# Problems on an Antibody Interface with Cmr5

The target is the CRISPR type III-B/RAMP module-associated protein Cmr5 from Pseudomonadota.

Target sequence: MATLEQQRAQDAWNKCAHYTKEHVNLAKGLPALIMNSGLMQVLAFCHEKGGANEKVAEDLRTWLSQRFNSVLKDPGFESMMESLMKTQSADYQAITAEAFAWLRWMRQMAAARVN

Starting design, an antibody Fv with heavy chain (H:) and light chain (L:), each numbered sequentially: VH: QVQLQESGAELVRPGASVKLSCKASGYTFTFYAMNWVKQRPGQGLEWIGNILIMLDMINYNQKFKDKATLTVDKSSNTAYIQLSSPTSEDSAVYYCTRLDYDRAYWGQGTTLTVSA VL: DIQLTQSPALMSASPGEKVTMTCSASSSVYDVYWYQQKPRSSPKPWIYLTSKLASGVPARFSGSGSGTSYSLTISSMEAEDAATYYCQQHDSDTRTFGGGTKLELK

Folding the sequences together gives this model.
Amino acid sequence: MATLEQQRAQDAWNKCAHYTKEHVNLAKGLPALIMNSGLMQVLAFCHEKGGANEKVAEDLRTWLSQRFNSVLKDPGFESMMESLMKTQSADYQAITAEAFAWLRWMRQMAAARVN
Amino acid sequence: QVQLQESGAELVRPGASVKLSCKASGYTFTFYAMNWVKQRPGQGLEWIGNILIMLDMINYNQKFKDKATLTVDKSSNTAYIQLSSPTSEDSAVYYCTRLDYDRAYWGQGTTLTVSA
Amino acid sequence: DIQLTQSPALMSASPGEKVTMTCSASSSVYDVYWYQQKPRSSPKPWIYLTSKLASGVPARFSGSGSGTSYSLTISSMEAEDAATYYCQQHDSDTRTFGGGTKLELK
Repeated sequence: MATLEQQRAQDAWNKCAHYTKEHVNLAKGLPALIMNSGLMQVLAFCHEKGGANEKVAEDLRTWLSQRFNSVLKDPGFESMMESLMKTQSADYQAITAEAFAWLRWMRQMAAARVN
Repeated sequence: QVQLQESGAELVRPGASVKLSCKASGYTFTFYAMNWVKQRPGQGLEWIGNILIMLDMINYNQKFKDKATLTVDKSSNTAYIQLSSPTSEDSAVYYCTRLDYDRAYWGQGTTLTVSA
Repeated sequence: DIQLTQSPALMSASPGEKVTMTCSASSSVYDVYWYQQKPRSSPKPWIYLTSKLASGVPARFSGSGSGTSYSLTISSMEAEDAATYYCQQHDSDTRTFGGGTKLELK
């Protein structure tokens, strides 16, 4: 049975298959934005920007929905935001920590896979 | 159902500040940016700016930075545009609009007339 | 800021004619959006993400393009298609509209 770290790495590898250098650079910057502004604010920012920002954010939301399926049932932007608004503080903190963990693997996997 | 309801037509004298409103319903107001667009009679669309409501970020078209002030009232789901020192050049229809990455919604427009 | 240039500014077409109008960007953009506007009405979303038709838009409309060159095509002109069409880009902190193409029924 794959460890959680192995699952994060595999998901990042699979999802970055079609990333460009732009996607990689944006993904590298997301942890700092989340630290400074919060997870919901960064998801809203990426959705407004569209393009590569929204592609990376959509991939993150999909992972978080899979990982926390009891509280994050639908990875769609509006549904995810509504769910995050309603989560208890401990769950919100755990979800944010998971976002950081996944983004660490995405940075590594995308750098290895993308020219 | 997303609706953007703008305030009624305004007639103002040159120099008298004016504030137009846009009430949003049918969605969560803070999740999306609100944009303002100007259209003079017989002319094209000009983007004035937007406010990313959750982030409290405002982006202006440089042409309008000293003319327009964008604000929101989150408690009433209402966006505002204030025009300073209006001239006849500011006579136009003003739209509030969501210009999302994958869709758009437009208000009905507010006609502003700046009298001579 | 990215500038969008629409061509032609004004055109006419008879019922049944194929109509093509263009939107050129001053630098590469991801996608272009199209709006239809008739007199005394707000703009209506028409084409999203370069090629996806908005709800209720007739199948005779199509959008295409990439990089700096985009187009809207009507395979067979109908009287109701007479309107002004605007393109818009969404790839920066700002938004930019083209100057519009006015399509008249001949």

Every structure and every binding outcome below is computed, not measured in a laboratory.

## The first heavy-chain loop

Problem. In the starting design, H:Tyr32 packs against the target's Phe77 and hydrogen-bonds to its Glu78. Is the H:Y32E variant predicted to strengthen or weaken binding to the target?

Solution. Predicted to weaken it, by a wide margin, so the working design is unchanged. The model finds no reliable placement for the variant. Glutamate gives up the aromatic ring and brings a negative charge near target Glu78, which probably repels it.

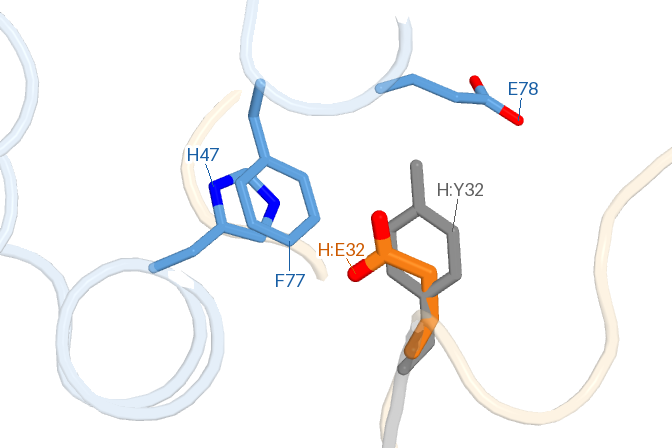
Close-up of H:Y32E with target His47, Phe77 and Glu78; the old side chain is gray, the new one orange and the target's residues blue. Each close-up shows one of several predicted models, with close polar atoms joined by dashes; the text goes by what most predictions agree on, which may be fewer bonds.

Problem. H:Phe31 lies against Met81, Glu82 and Met85 of the target. With H:F31T, is binding to the target tightened or loosened?

Solution. Loosened, by the look of the prediction, and heavily; the working design stands. No dependable pose emerges. Threonine is small and partly polar, so it likely covers the methionines poorly.

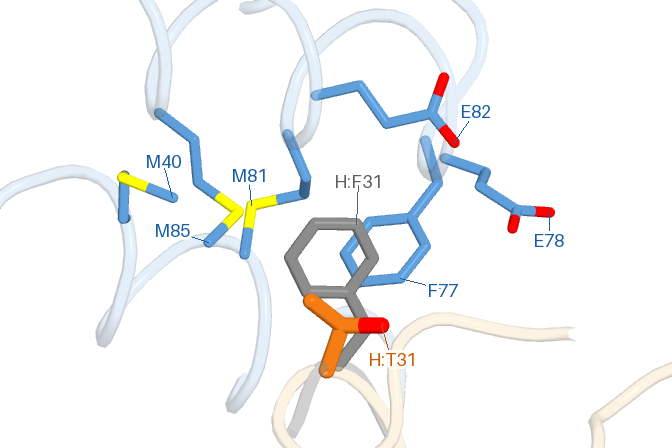
H:F31T laid onto the earlier design's pose, with target Met40, Phe77, Glu78, Met81, Glu82 and Met85.

Problem. Return to H:Tyr32, with its packing on target Phe77 and its hydrogen bond to Glu78. Suppose H:Y32A were present. Would this binder become a poorer binder of the target?

Solution. Yes, a much poorer one, according to the model, and the substitution is dropped. Again the predicted complex is too uncertain to read contacts from. Alanine adds no charge, so the likely problem is the loss of the ring itself.

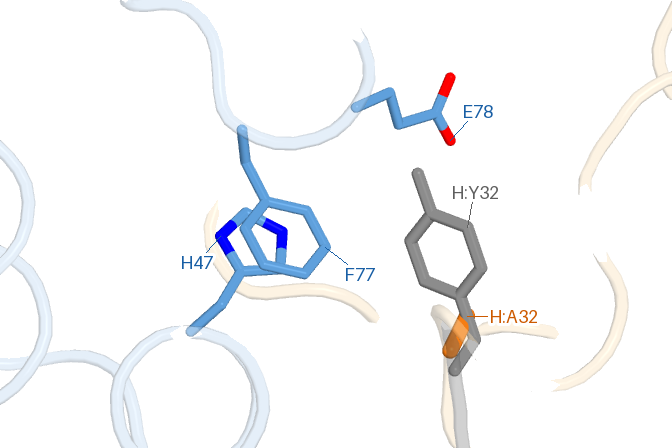
Close-up of H:Y32A with target His47, Phe77 and Glu78.

Problem. H:Tyr27, at the start of the same loop, only grazes target Glu78. Is H:Y27N harmful or helpful to the complex with the target?

Solution. Harmful, and severely so, in the prediction; H:Tyr27 stays. The variant has no trustworthy pose. So slight a contact does not explain so large a loss. Perhaps the bulky aromatic side chain helps the loop hold its shape.

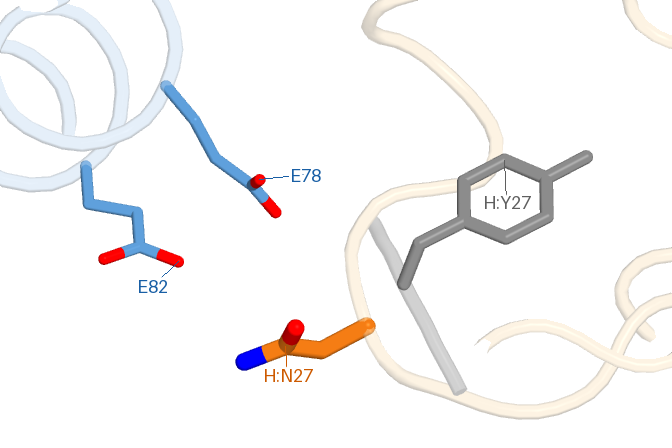
H:Y27N laid onto the earlier design's pose, with target Glu78 and Glu82.

## The third light-chain loop and the first heavy-chain loop

Problem. L:Arg95 forms a salt bridge with target Glu48. Is the L:R95F variant predicted to strengthen or weaken binding to the target?

Solution. Predicted to weaken it greatly, so L:Arg95 is kept. The model cannot place the variant with confidence. Phenylalanine is large but uncharged, and probably leaves Glu48 without its positive partner.

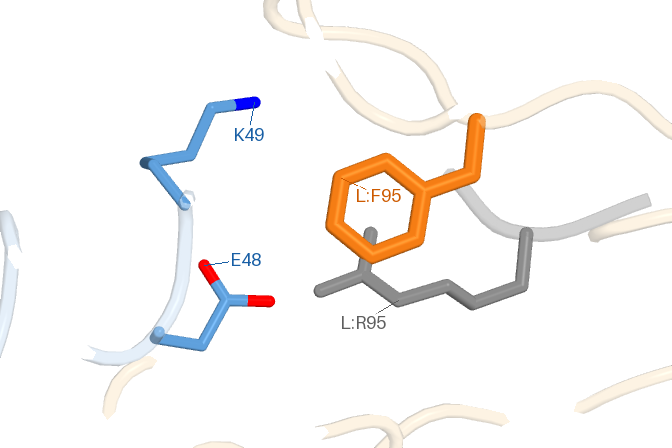
Close-up of L:R95F with target Glu48 and Lys49.

Problem. H:Phe31 still covers target Met81, Glu82 and Met85. With H:F31M, is binding to the target tightened or loosened?

Solution. Loosened, and by a large amount, as far as the model can tell; the working design does not change. No firm pose is returned. Methionine is hydrophobic, as phenylalanine is, so greasiness alone seems insufficient here; the flat, rigid ring may matter.

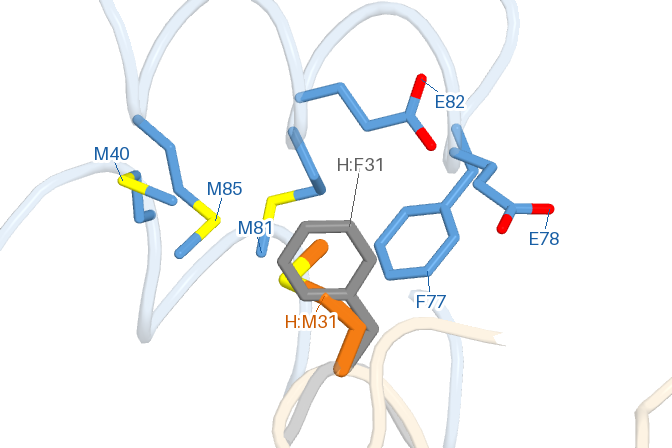
H:F31M laid onto the earlier design's pose, with target Met40, Phe77, Glu78, Met81, Glu82 and Met85.

Problem. H:Tyr32 sits beside target Phe77 and the acidic Glu78. Suppose H:Y32K were present. Would this binder become a poorer binder of the target?

Solution. Yes, far poorer in the prediction, and H:Tyr32 remains. The variant's placement is unreliable. Lysine could in principle attract Glu78, but its charge apparently does not make up for the missing ring.

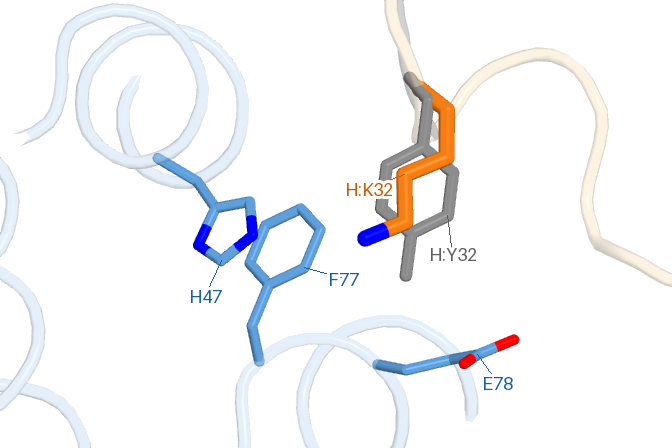
H:Y32K laid onto the earlier design's pose, with target His47, Phe77 and Glu78.

Problem. L:Ser92 makes only slight contact with target Lys49. Is L:S92G harmful or helpful to the complex with the target?

Solution. Helpful, the model predicts, and L:S92G is carried forward. The backbone of L:Gly92 now hydrogen-bonds to Lys49, while the side chain of L:His90 loses its hydrogen bond to the backbone of Glu48. With no side chain in the way, glycine may let the loop come closer.

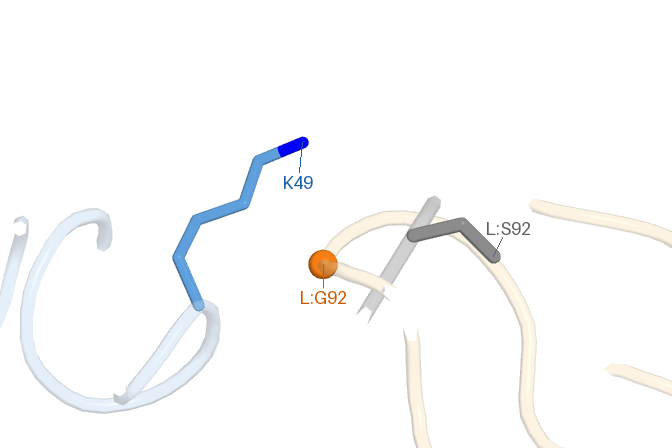
Close-up of L:S92G with target Lys49.

Problem. Two substitutions now arrive together. H:Tyr27 lightly touches target Glu78, and the backbone of L:Gly92 hydrogen-bonds to Lys49. Is the H:Y27E/L:G92Y variant predicted to strengthen or weaken binding to the target?

Solution. Predicted to weaken it drastically; neither substitution is kept. Neither new residue can be placed with confidence. The pair does not show which change does the damage, though H:27 has already tolerated asparagine badly. Glutamate near Glu78 and a bulky ring at L:92 are both plausible causes.

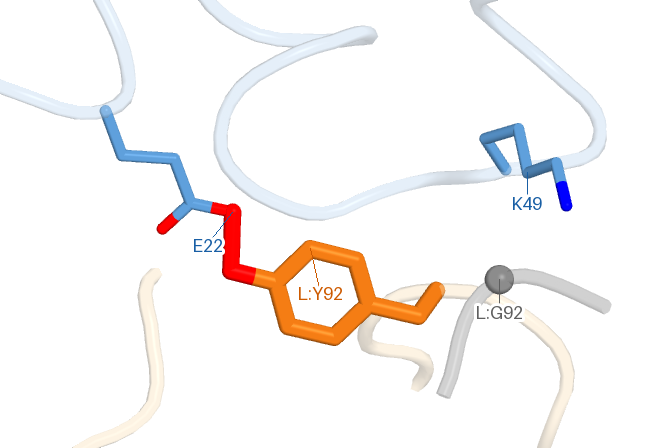
Close-up of L:G92Y with target Glu22 and Lys49.

## Around target Glu48 and the methionine patch

Problem. H:Asn50, in the second heavy-chain loop, hydrogen-bonds to target Glu48. With H:N50S, is binding to the target tightened or loosened?

Solution. Tightened, by the look of the prediction, and H:N50S joins the working design. H:Ser50 merely brushes Glu48, so a hydrogen bond is lost, but L:His90 now packs on that same glutamate. Perhaps the smaller side chain makes room for this; the contacts alone do not settle it.

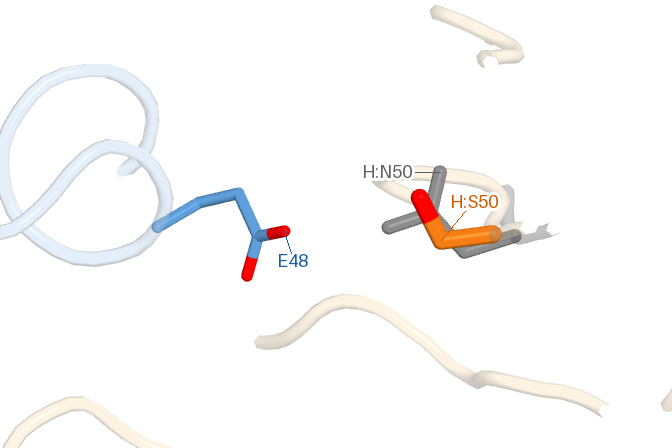
Close-up of H:N50S with target Glu48.

Problem. In the current working design H:Phe31 packs on target Phe77, Met81, Glu82 and Met85. Suppose H:F31W were present. Would this binder become a poorer binder of the target?

Solution. Yes, a poorer one, the model suggests, and H:Phe31 is retained. Here the pose can be read: H:Trp31 keeps Met81, Glu82 and Met85 but exchanges Phe77 for Glu78, and H:Tyr101 gains contact with Gly50. Tryptophan is aromatic but larger, and may fit this spot less neatly.

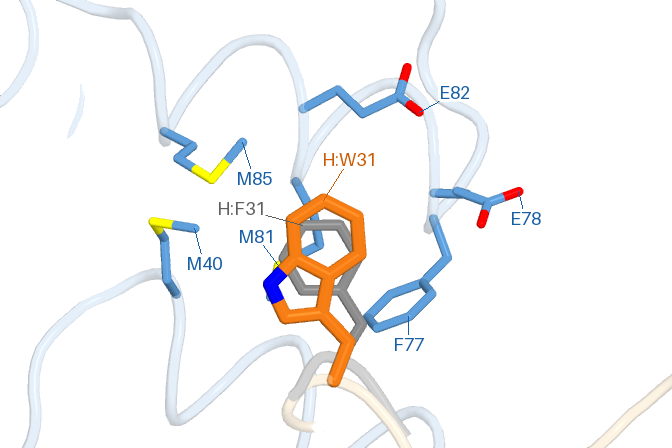
Close-up of H:F31W with target Met40, Phe77, Glu78, Met81, Glu82 and Met85.

Problem. L:Arg95 holds its salt bridge with target Glu48. Is L:R95V harmful or helpful to the complex with the target?

Solution. Harmful, by a wide margin in the prediction; the arginine stays. No convincing pose results. Valine, like phenylalanine before it, has no charge to offer Glu48, which is the likely common fault.

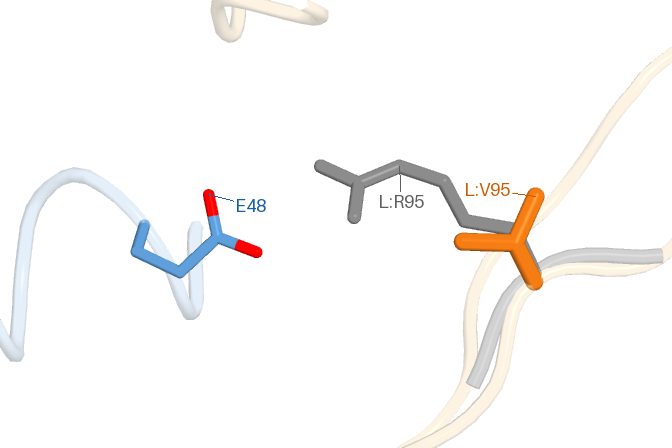
L:R95V laid onto the earlier design's pose, with target Glu48.

## Across the heavy-chain loops

Problem. H:Tyr32 packs on target His47 and Phe77 and hydrogen-bonds to Glu78; H:Asp102, in the third loop, has no lasting contact with the target. Is the H:Y32F/H:D102Y variant predicted to strengthen or weaken binding to the target?

Solution. Predicted to strengthen it, and both substitutions are carried forward. H:Phe32 keeps His47 and Phe77 and packs on Glu78 in place of the hydrogen bond. H:Tyr102 packs on His47 and hydrogen-bonds to Glu58, and H:Tyr101 gains Gly50. The new contacts plausibly help, but the pair does not reveal each change's share.

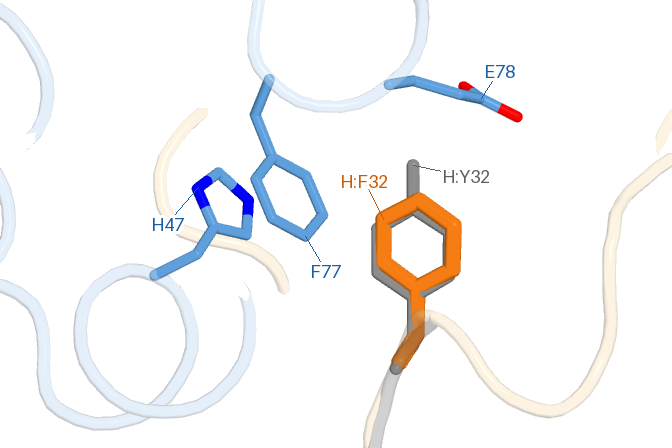
Close-up of H:Y32F with target His47, Phe77 and Glu78.

Problem. H:Leu52 packs on target Glu48. With H:L52F, is binding to the target tightened or loosened?

Solution. Seemingly neither; the prediction barely moves, and H:Leu52 is kept. H:Phe52 adds Ala44, but H:Phe32 loses His47, H:Ala33 loses Glu48 and H:Met54 loses Gln41. The larger ring probably gains surface in one place at its neighbours' expense.

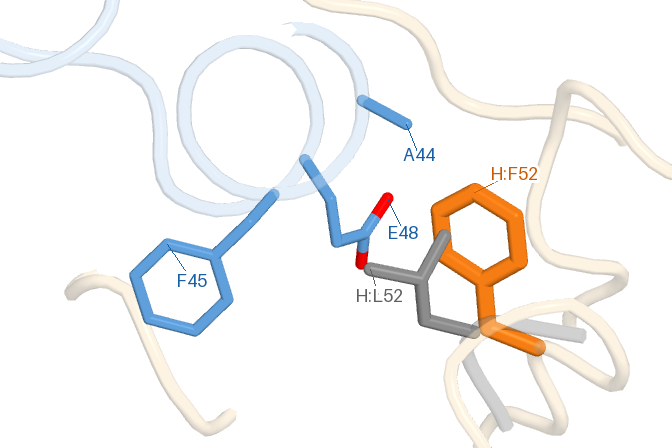
Close-up of H:L52F with target Ala44, Phe45 and Glu48.

Problem. H:Tyr102 packs on target His47 and hydrogen-bonds to Glu58. Suppose H:Y102N were present. Would this binder become a poorer binder of the target?

Solution. No, about as good as before in the model's estimate, and H:Tyr102 stays in the working design. H:Asn102 makes no steady contact with the target, so the tyrosine's contacts seem to add little overall.

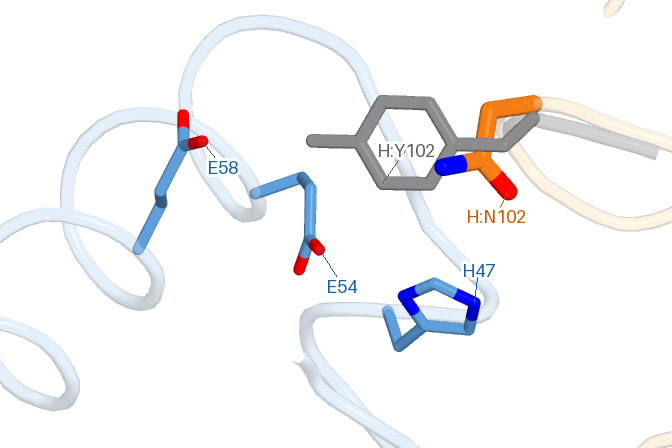
Close-up of H:Y102N with target His47, Glu54 and Glu58.

Problem. H:Phe31 packs on target Met40, Met81, Glu82 and Met85, and H:Tyr102 still touches His47 and Glu58. Is H:F31L/H:Y102F harmful or helpful to the complex with the target?

Solution. Harmful, and strongly so, in the prediction; both are rejected. H:Leu31 touches Glu78, Met81 and Met85 but loses Met40 and Glu82, while H:Phe102 has no steady contact. H:Thr28 gains a hydrogen bond to Glu82, and H:Met54 loses Gln41. Because H:Y102N was neutral, suspicion falls on the lost ring at H:31, though the pair does not prove it.

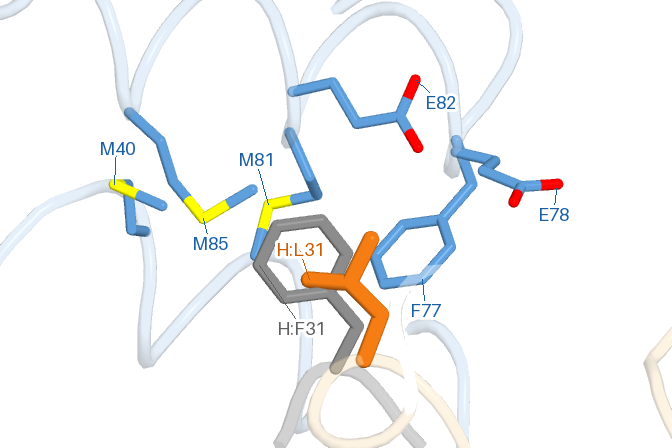
Close-up of H:F31L with target Met40, Phe77, Glu78, Met81, Glu82 and Met85.

Problem. H:Arg103 has no steady contact with the target. Is the H:R103S variant predicted to strengthen or weaken binding to the target?

Solution. Neither; predicted binding stays about the same, and H:Arg103 is kept. H:Ser103 also lacks a steady contact, which fits the small effect.

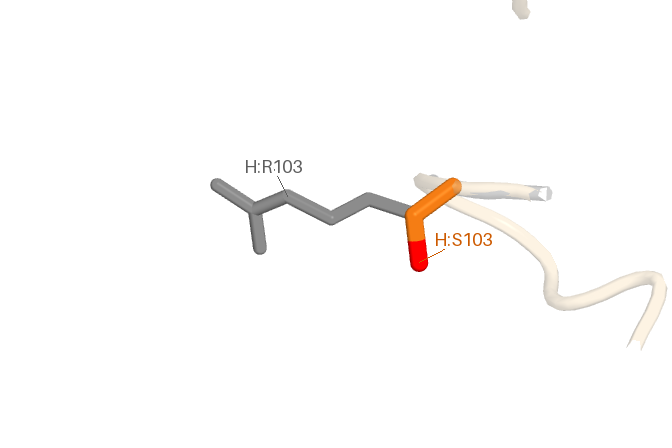
Close-up of H:R103S, where no target residue is close enough to be drawn.

The best design overall therefore carries L:S92G, H:N50S, H:Y32F and H:D102Y, and is predicted to bind far better than the starting design.

Final design: VH: QVQLQESGAELVRPGASVKLSCKASGYTFTFFAMNWVKQRPGQGLEWIGSILIMLDMINYNQKFKDKATLTVDKSSNTAYIQLSSPTSEDSAVYYCTRLDYYRAYWGQGTTLTVSA VL: DIQLTQSPALMSASPGEKVTMTCSASSSVYDVYWYQQKPRSSPKPWIYLTSKLASGVPARFSGSGSGTSYSLTISSMEAEDAATYYCQQHDGDTRTFGGGTKLELK

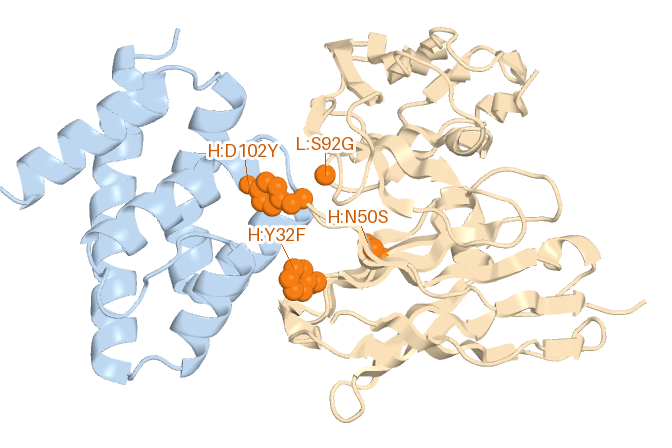
The whole final complex, target pale blue and binder pale orange, with the side chains that differ from the start as orange spheres.

## What this target wants from a binder

The predictions favor an aromatic pair in the first heavy-chain loop. Phenylalanine at H:31 suits the patch of Met40, Met81 and Met85 best: tryptophan is worse, threonine and methionine far worse, and leucine fails in a paired change. H:32 needs a ring beside Phe77; phenylalanine serves in a favorable pair, while glutamate, alanine and lysine fail. Tyrosine at H:27 is also worth keeping, although its contacts do not say why.

On the light chain, L:95 favors arginine opposite Glu48, since neither uncharged replacement works. Glycine suits L:92, where its backbone reaches Lys49; tyrosine there is doubtful, having failed only alongside H:Y27E. Serine is favored over asparagine at H:50.

H:52 accepts leucine or phenylalanine, H:102 tolerates tyrosine or asparagine, and H:103 appears permissive. Above all, the predictions advise against removing the rings at H:31 and H:32, dropping the positive charge at L:95, or placing a negative charge beside Glu78.